A nanobody on the protein component of ribonuclease P: an interface read residue by residue

The most distinctive feature of this site is an arginine that sits directly beside a tryptophan on a loop of the target, offering a positive charge and a broad aromatic surface side by side. The target is the ribonuclease P protein component from Verrucomicrobium, possibly only one domain of it; the protein assists the enzyme's RNA in maturing transfer RNA. The binder is a nanobody. Structures and outcomes alike are computed by a model, not measured.

Target sequence: MRFPAARRLRSASEFGRVRTEGTTYPGRYVVLGVLRAGEEAPWRSGLITSRKVGGAVQRNLVRRRLREILRATPLAPGVWLVVIARWKAAGATFDELRTDFQKVAKRAGVLVRENPPAQIQAQAQTRVVREEE
Starting nanobody sequence: QVQLAESGGGLVQPGGSLRLSCSASGGDTDFYYAGWYRQAPGKQRELVASIAGGGGTYTNYADSVKGRFTISRDNVEKRVYLEMNNLKPEDTAVYYCNAINLYGEYWGQGTQVTVSS

The predicted pose of the binder on its target:
Amino acid sequence: MRFPAARRLRSASEFGRVRTEGTTYPGRYVVLGVLRAGEEAPWRSGLITSRKVGGAVQRNLVRRRLREILRATPLAPGVWLVVIARWKAAGATFDELRTDFQKVAKRAGVLVRENPPAQIQAQAQTRVVREEE
Amino acid sequence: QVQLAESGGGLVQPGGSLRLSCSASGGDTDFYYAGWYRQAPGKQRELVASIAGGGGTYTNYADSVKGRFTISRDNVEKRVYLEMNNLKPEDTAVYYCNAINLYGEYWGQGTQVTVSS
């Protein structure tokens, strides 16, 4: 149930491109930064979870939940997605976090429209890593 | 570390106007997101308005402030503004500047806005 390493945004430069060239969509528990990097590229994602979320246990819980949500969510090809956990994220239930993510992702137009996953969505699995302070 | 500082709060009569300013300094002041939140006594901190970073122009407003409040930013001076018009007693709260960069989410210390006759 881990993200493949190839699906992760890793460098400050890649995160920076999403910030400067992309668009940001706010939610209650997450903020999504979205860059359309190219139609032929597979989607990629990264997480930002700061100390405002809480201590290490709370941050690890939020990271684990968001990775699971990303794994289960079919994203359009060519999307670079930065998922930013808000300070309230650790206090949300899993369902609240997932619902908020899905609502924002739909607004951002990053979901795959065709053949919604009645089946397993293995290709969406990526381990998500962010820079720590 | 990024530091955020709010100014422009104060006491105003109903129907009046205020302009809040948030300055960002230190660290990486290029943001994914910036916004204004408020917290009234006994209530949870709530979104007032937010603005996207980068080249986007996406803004978002709480329903209770649409048409009365305007968020804007100055990317050169690294400031975020909240223009508040037609203020009402229910707008009374501490207003907080919020911003998100590559490294995390940051909050200012807050500025009091009081709307009272």
């Amino acid at each position: 149930m881990r993200f493949p390493a190839a699906r992760r945004l890793r460098s400050a430069s890649e995160f920076g491109r999403v910030r400067t060239e992309g668009t940001t969509y706010p939610g209650r528990y997450v903020v999504l930064g979205v860059l359309r990097a190219g139609e032929e590229a597979p989607w990629r994602s990264g997480l930002i979870t700061s100390r405002k979320v809480g201590g290490a246990v709370q941050r690890n819980l939020v990271r684990r939940r968001l990775r699971e949500i990303l794994r289960a969510t079919p994203l359009a090809p060519g999307v670079w997605l930065v998922v930013i956990a808000r300070w309230k994220a650790a206090g949300a239930t899993f369902d609240e976090l997932r619902t908020d993510f899905q609502k924002v992702a739909k607004r951002a137009g990053v979901l795959v429209r065709e053949n919604p996953p009645a089946q397993i969505q293995a290709q969406a699995q990526t381990r998500v890593v962010r820079e720590e302070e | 570390q990024v530091q955020l500082a709010e100014s422009g709060g104060g006491l105003v009569q109903p129907g009046g106007s205020l302009r809040l300013s948030c300055s960002a300094s230190g660290g990486d002041t290029d943001f994914y997101y910036a916004g204004w939140y408020r917290q009234a006594p006994g209530k949870q901190r709530e979104l007032v308005a937010s603005i996207a970073g980068g080249g986007g122009t996406y803004t978002n407003y709480a329903d209770s402030v649409k048409g009365r409040f305007t968020i804007s930013r100055d990317n050169v001076e690294k400031r975020v503004y909240l223009e508040m018009n037609n203020l009402k007693p229910e707008d009374t709260a501490v207003y907080y500047c919020n911003a998100i960069n590559l490294y995390g989410e940051y909050w200012g210390q807050g500025t009091q806005v009081t709307v009272s006759s």

Residues are numbered sequentially along each chain as shown. The arginine and tryptophan are the target's Arg86 and Trp87. In the starting model, the binder's Glu105, in CDR3, forms a salt bridge with Arg86 and lies against both residues. Framework residues Tyr37 and Trp107 also lie against Trp87, while Tyr37 and Asn98 hydrogen-bond to Arg86. A second positive charge, the target's Arg19, lies on a helix and faces Asp28 and Asp30 of the binder's CDR1. Between these two arginines runs a largely apolar strip, including the target's Phe15, Val18, Pro26, Val31, Ile48, Val82 and Ile84, met by the binder's Tyr32, Tyr33, Ile100 and Leu102.

The first mutant carries Asp30 to Ser, in CDR1. If this mutation is introduced into the binder, binding to the target is predicted to weaken. Asp30 contacts the target's Arg19 through a backbone hydrogen bond and by packing; Ser30 keeps only the packing. Nearby, Asp28 loses its salt bridge with Arg19, Leu102 its contact with Arg19, and Glu105 its backbone hydrogen bond to the target's Ser50. A likely reason is that removing a negative charge beside Arg19 makes this corner less attractive to it. The starting design remains the best design so far.

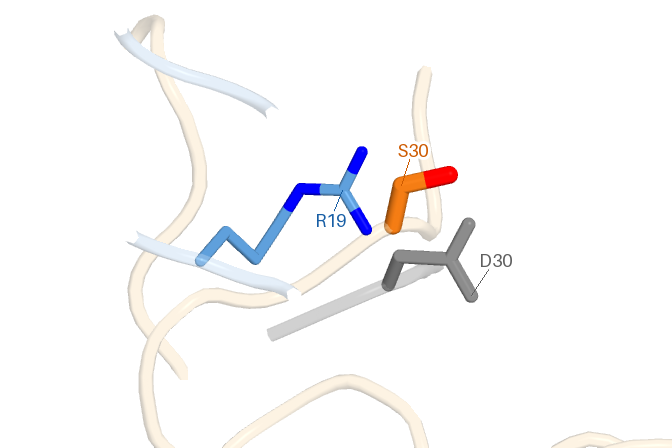
Asp30 to Ser beside the target's Arg19, with the old side chain in gray, the new one in orange and the target's residue in blue. In every panel, a dashed line is a polar contact in that particular model; only those that persist from model to model count as bonds in the text.

The next mutant changes Gly104, in CDR3, to Pro. Change: Gly104 to Pro. Predicted effect on the binder's hold on the target: much looser. Gly104 makes only slight contact with the target's Ile48 and Ser50, and with Pro104 the model no longer settles on a reliable placement. Proline is far more rigid than glycine, so the loop may be unable to keep its shape. The starting design is still the one to beat.

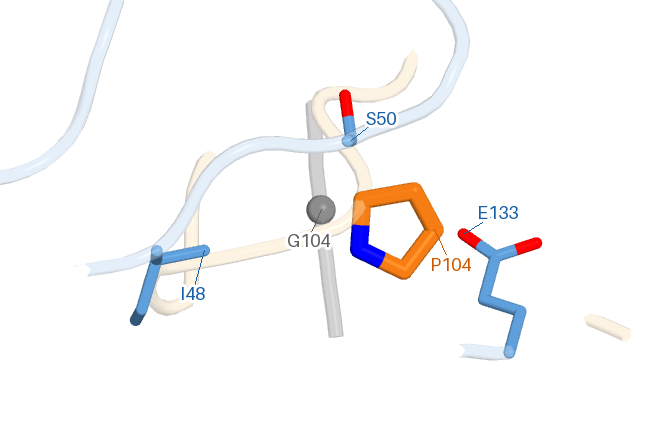
Gly104 to Pro, laid onto the earlier design's pose, with the target's Ile48, Ser50 and Glu133.

Back in CDR1, Asp28 is replaced by Arg. Asp28 to Arg likely makes the binder, relative to the best design so far, a far looser binder. Asp28 forms a salt bridge with the target's Arg19; Arg28 finds no lasting partner. Asp30 loses its backbone hydrogen bond to Arg19, Tyr37 its packing on Trp87, and Leu102 its packing on Arg19. New contacts from Ala52 to the target's Thr24 and from Leu102 to Ile48 do not make up for this in the prediction. The inference is simple: two positive charges repel where opposite charges attracted. The starting design stays in place.

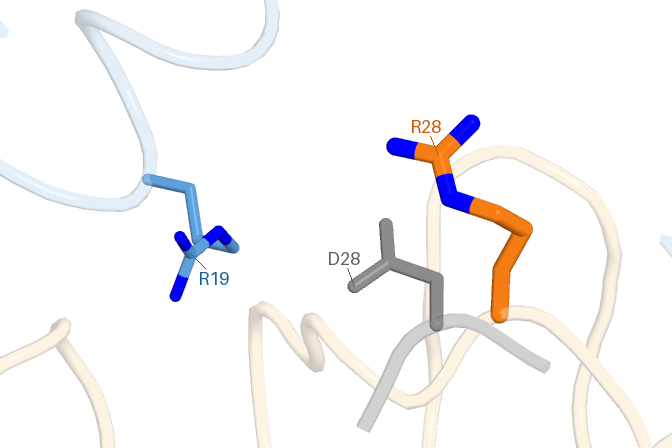
Asp28 to Arg, with the target's Arg19.

The next mutation is Leu102 to Asp, in CDR3. For the binder carrying it, the association with the target is predicted to be strongly disfavored relative to the best design so far. Leu102 lies against the target's Phe15 and Arg19, and with Asp102 the model gives no dependable pose from which to read contacts. A charged side chain is probably a poor match for the aromatic face of Phe15, even with Arg19 close by. The starting design is kept.

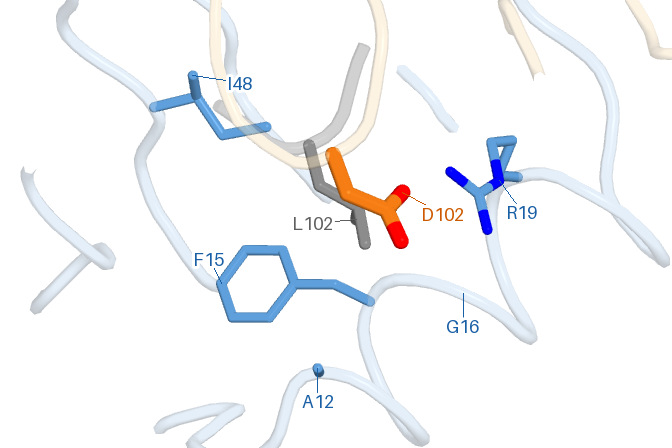
Leu102 to Asp, laid onto the earlier design's pose, with the target's Ala12, Phe15, Gly16, Arg19 and Ile48.

Next comes Tyr32 to Lys, in CDR1. The Tyr32 to Lys change is predicted to hurt binding badly. Tyr32 spreads over the target's Val18, Arg19, Ile48, Val82 and Ile84, its side chain hydrogen-bonds to the backbone of Phe15, and its own backbone bonds to Thr24. Lys32 touches only Thr20 and Thr24. The whole pose shifts, Asp30 loses its contacts with Arg19, and Glu105 loses its backbone hydrogen bond to Ser50. Lysine has no aromatic ring to cover the apolar strip, which probably accounts for much of the loss. The starting design holds.

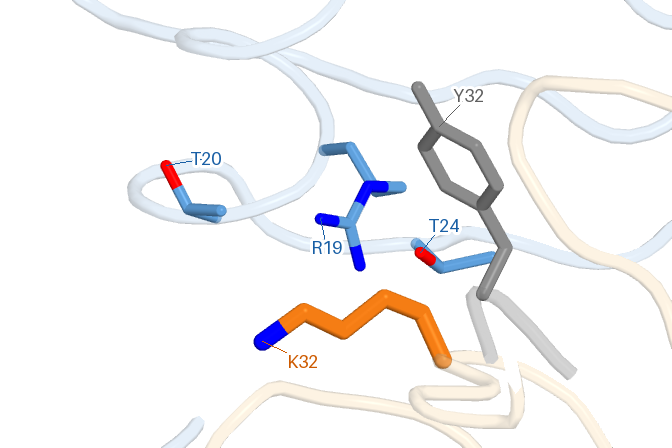
Tyr32 to Lys, the old binder laid onto the new pose, with the target's Arg19, Thr20 and Thr24.

Gly104 is tested again, this time as Arg. As far as binding the target goes, Gly104 to Arg is predicted to be highly detrimental. The glycine's faint contact with Ile48 and Ser50 gives way to a model with no trustworthy placement. Arginine is large and proline is rigid, yet both fare badly, which suggests that this spot needs glycine's small size and freedom. The starting design carries on.

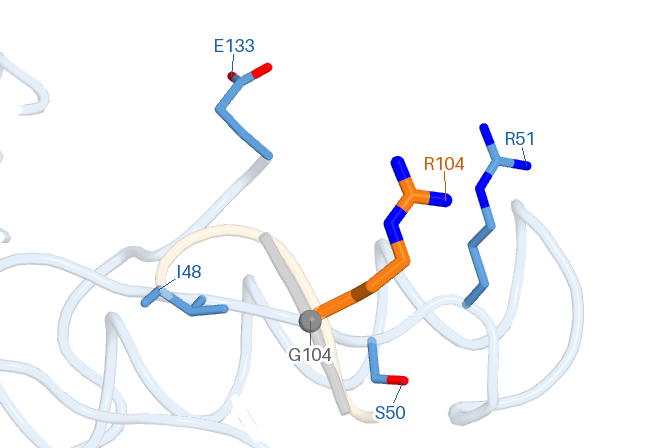
Gly104 to Arg, with the target's Ile48, Ser50, Arg51 and Glu133.

In CDR1, Tyr33 is changed to Ser. If Tyr33 to Ser is introduced into the binder, binding to the target is predicted to weaken greatly. Tyr33 packs against the target's Pro26, Val31 and Arg86; with Ser33 the interface cannot be modelled with confidence. Serine is probably too small to fill the space the ring occupied. The starting design is retained.

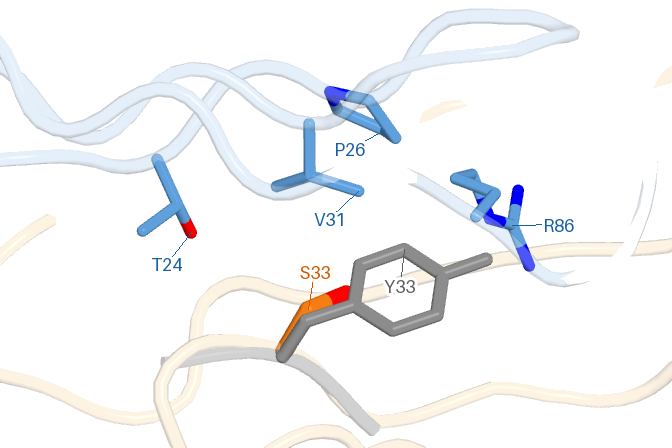
Tyr33 to Ser, with the target's Thr24, Pro26, Val31 and Arg86.

The same position is then mutated to Ala. Change: Tyr33 to Ala. Predicted effect on the binder's hold on the target: far looser. Ala33 only grazes Thr24. Gly56 gains a backbone hydrogen bond with the target's Gly22 and Leu102 gains packing on Ile48, but Asp28 loses its salt bridge with Arg19, Tyr37 its packing on Trp87, and Leu102 its packing on Arg19. Alanine is apolar and serine polar, so the shared fault is more likely the missing ring than polarity. The starting design remains the reference.

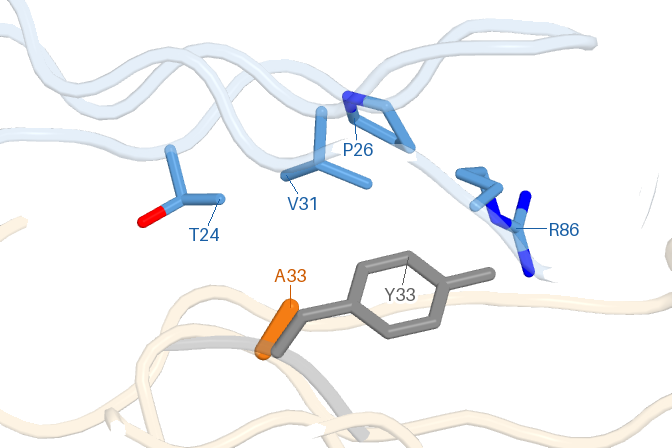
Tyr33 to Ala, with the target's Thr24, Pro26, Val31 and Arg86.

Leu102 returns, now as Ser. Leu102 to Ser likely makes the binder, relative to the best design so far, a far looser binder. The leucine's packing on Phe15 and Arg19 is replaced by a pose too uncertain to interpret. Serine is smaller and more polar, and either property could be to blame. The starting design is unchanged.

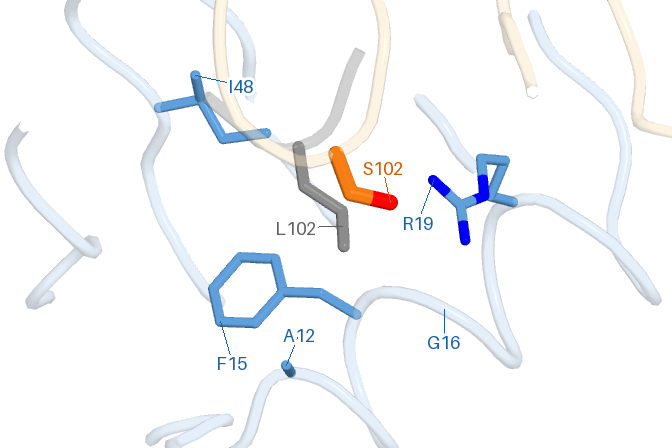
Leu102 to Ser, laid onto the earlier design's pose, with the target's Ala12, Phe15, Gly16, Arg19 and Ile48.

In CDR2, Gly56 becomes Ile. For the binder carrying Gly56 to Ile, the association with the target is predicted to be favored over the best design so far. Gly56 brushes the target's Gly22, while Ile56 brushes Gln123 instead, and nearby Ala52 now packs on Thr24. Such small changes do not fully explain the gain, though the larger apolar side chain may shield a little more surface. This mutant becomes the best design so far, and Ile56 is carried forward.

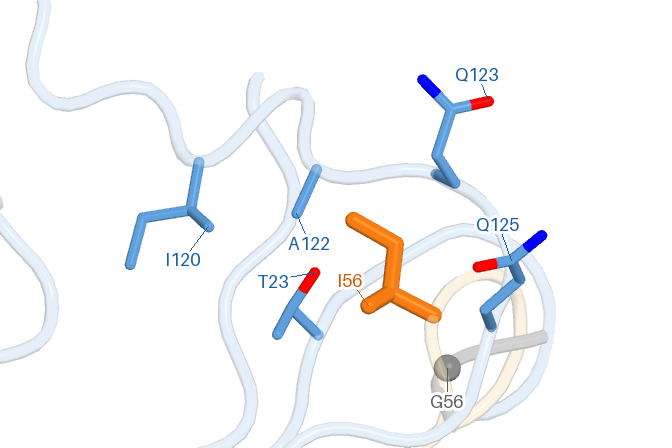
Gly56 to Ile, the old binder laid onto the new pose, with the target's Thr23, Ile120, Ala122, Gln123 and Gln125.

On the Ile56 background, Gly53 in CDR2 is changed to Ser. The Gly53 to Ser change is predicted to hurt binding. Gly53 lies lightly near the target's Arg19 and Thr24, whereas the Ser53 side chain hydrogen-bonds to the backbone of Arg19. An added hydrogen bond would suggest a gain, so the contacts do not explain this result. The Ile56 design stays the best.

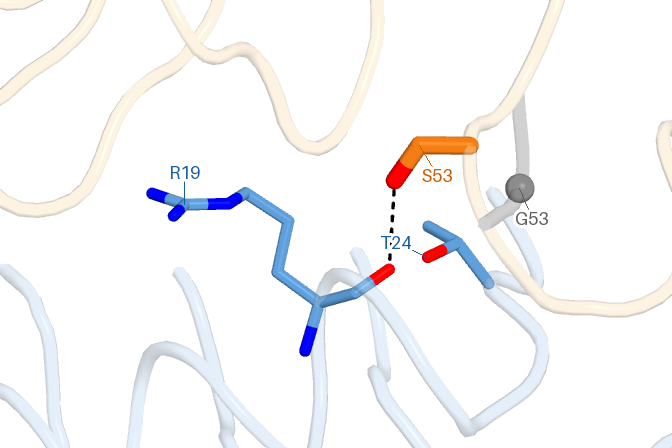
Gly53 to Ser, with the target's Arg19 and Thr24.

Leu102 to Gln follows, on the same background. As far as binding the target goes, Leu102 to Gln is predicted to be severely detrimental. Gln102 lightly touches Ala12, Phe15, Gly16 and Ile48, where leucine packed firmly on Phe15 and Arg19. Glutamine is no smaller than leucine, so its polarity is the likelier problem. The Ile56 design is kept.

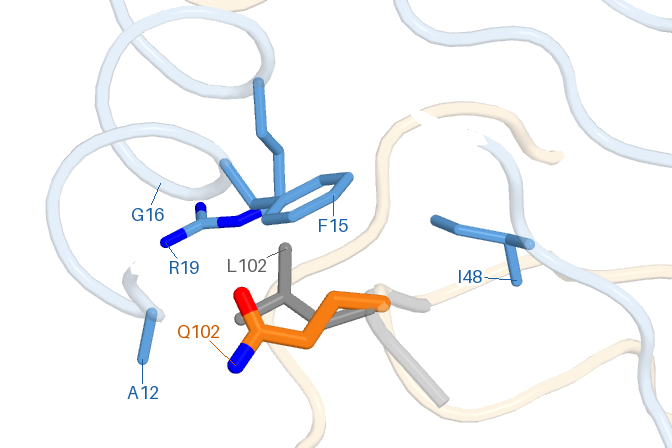
Leu102 to Gln, with the target's Ala12, Phe15, Gly16, Arg19 and Ile48.

Glu105, in CDR3, is now changed to Ile. If Glu105 to Ile is introduced into the binder, binding to the target is predicted to weaken greatly. Glu105 forms the salt bridge with Arg86, packs on Arg86 and Trp87, hydrogen-bonds through its side chain to the backbone of Trp87, and bonds through its own backbone to Ser50. Ile105 leaves the model without a convincing pose. Isoleucine has no charge to pair with Arg86, a plausible cause. The Ile56 design continues.

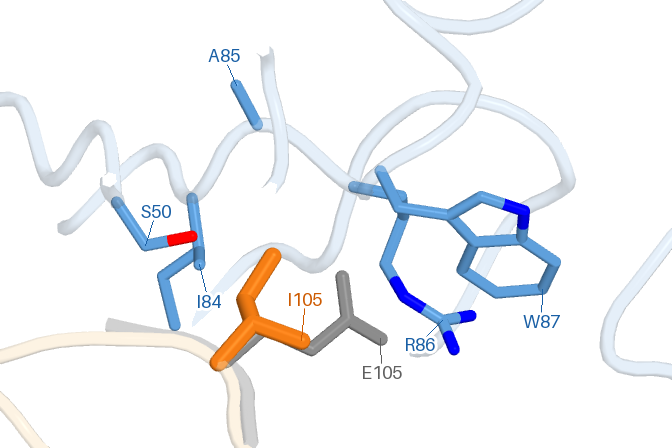
Glu105 to Ile, laid onto the earlier design's pose, with the target's Ser50, Ile84, Ala85, Arg86 and Trp87.

In CDR2, beside Ile56, Gly55 is changed to Arg. Change: Gly55 to Arg. Predicted effect on the binder's hold on the target: tighter. Gly55 shares a backbone hydrogen bond with the target's Thr20; Arg55 keeps it and adds another with Gly22. The extra bond may contribute, but it involves the backbone, so the contacts do not show what the arginine side chain itself adds. The best design so far now carries both Ile56 and Arg55.

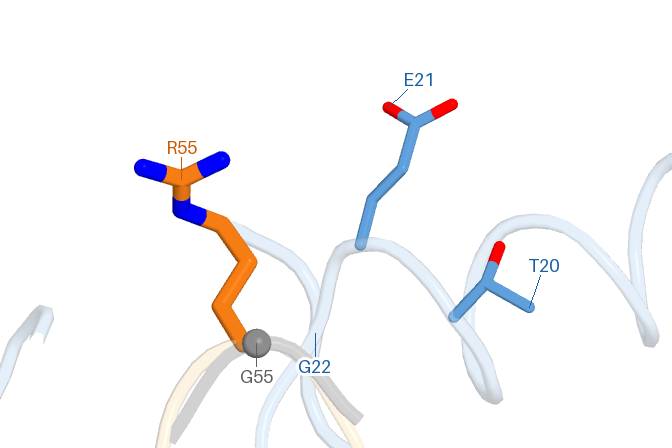
Gly55 to Arg, with the target's Thr20, Glu21 and Gly22.

On that background, Thr57 in CDR2 is changed to Ile. Thr57 to Ile likely makes the binder, relative to the best design so far, neither tighter nor looser. Neither side chain makes a lasting contact with the target, which fits a position that matters little to the interface. The design with Ile56 and Arg55 is not replaced.

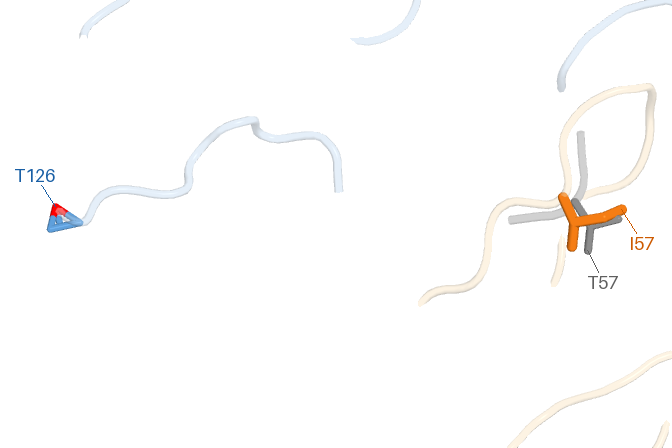
Thr57 to Ile, with the target's Thr126.

The overall best is therefore the starting nanobody with Gly55 to Arg and Gly56 to Ile, predicted to bind far better than the start.

Final nanobody sequence: QVQLAESGGGLVQPGGSLRLSCSASGGDTDFYYAGWYRQAPGKQRELVASIAGGRITYTNYADSVKGRFTISRDNVEKRVYLEMNNLKPEDTAVYYCNAINLYGEYWGQGTQVTVSS

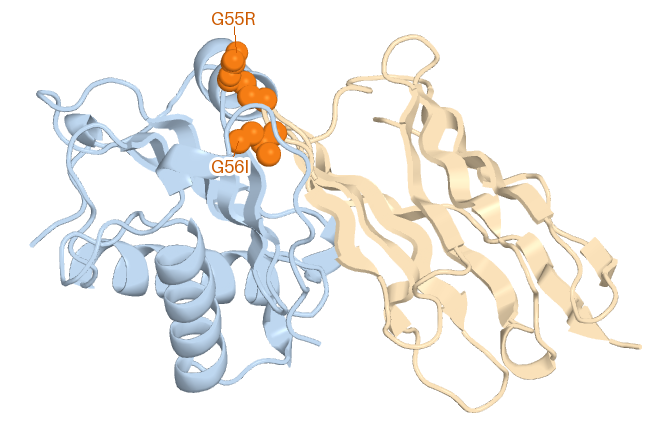
The whole final complex, with the target in pale blue, the binder in pale orange and the side chains that differ from the start as orange spheres.

What the predictions favor for this target is a binder that answers its two arginines with negative charge and covers the apolar strip between them. Facing Arg19, positions 28 and 30 favor aspartate; a positive charge at 28 is best avoided. Facing Arg86 and Trp87, position 105 favors glutamate, and isoleucine does not replace it. Positions 32 and 33 favor tyrosine: lysine fails at 32, and the small residues serine and alanine fail at 33. Position 102 favors leucine over aspartate, serine or glutamine, so polar side chains are a poor choice there. Position 104 favors glycine over both proline and arginine. In CDR2, glycine is preferred to serine at 53, while arginine at 55 and isoleucine at 56 are each predicted to help, for reasons the contacts only partly show. Position 57 seems indifferent to the one change tried. Tyr37, Asn98, Ile100 and Trp107 also contact the target in the final model, but with no mutations tried there, their importance is inferred from contacts alone.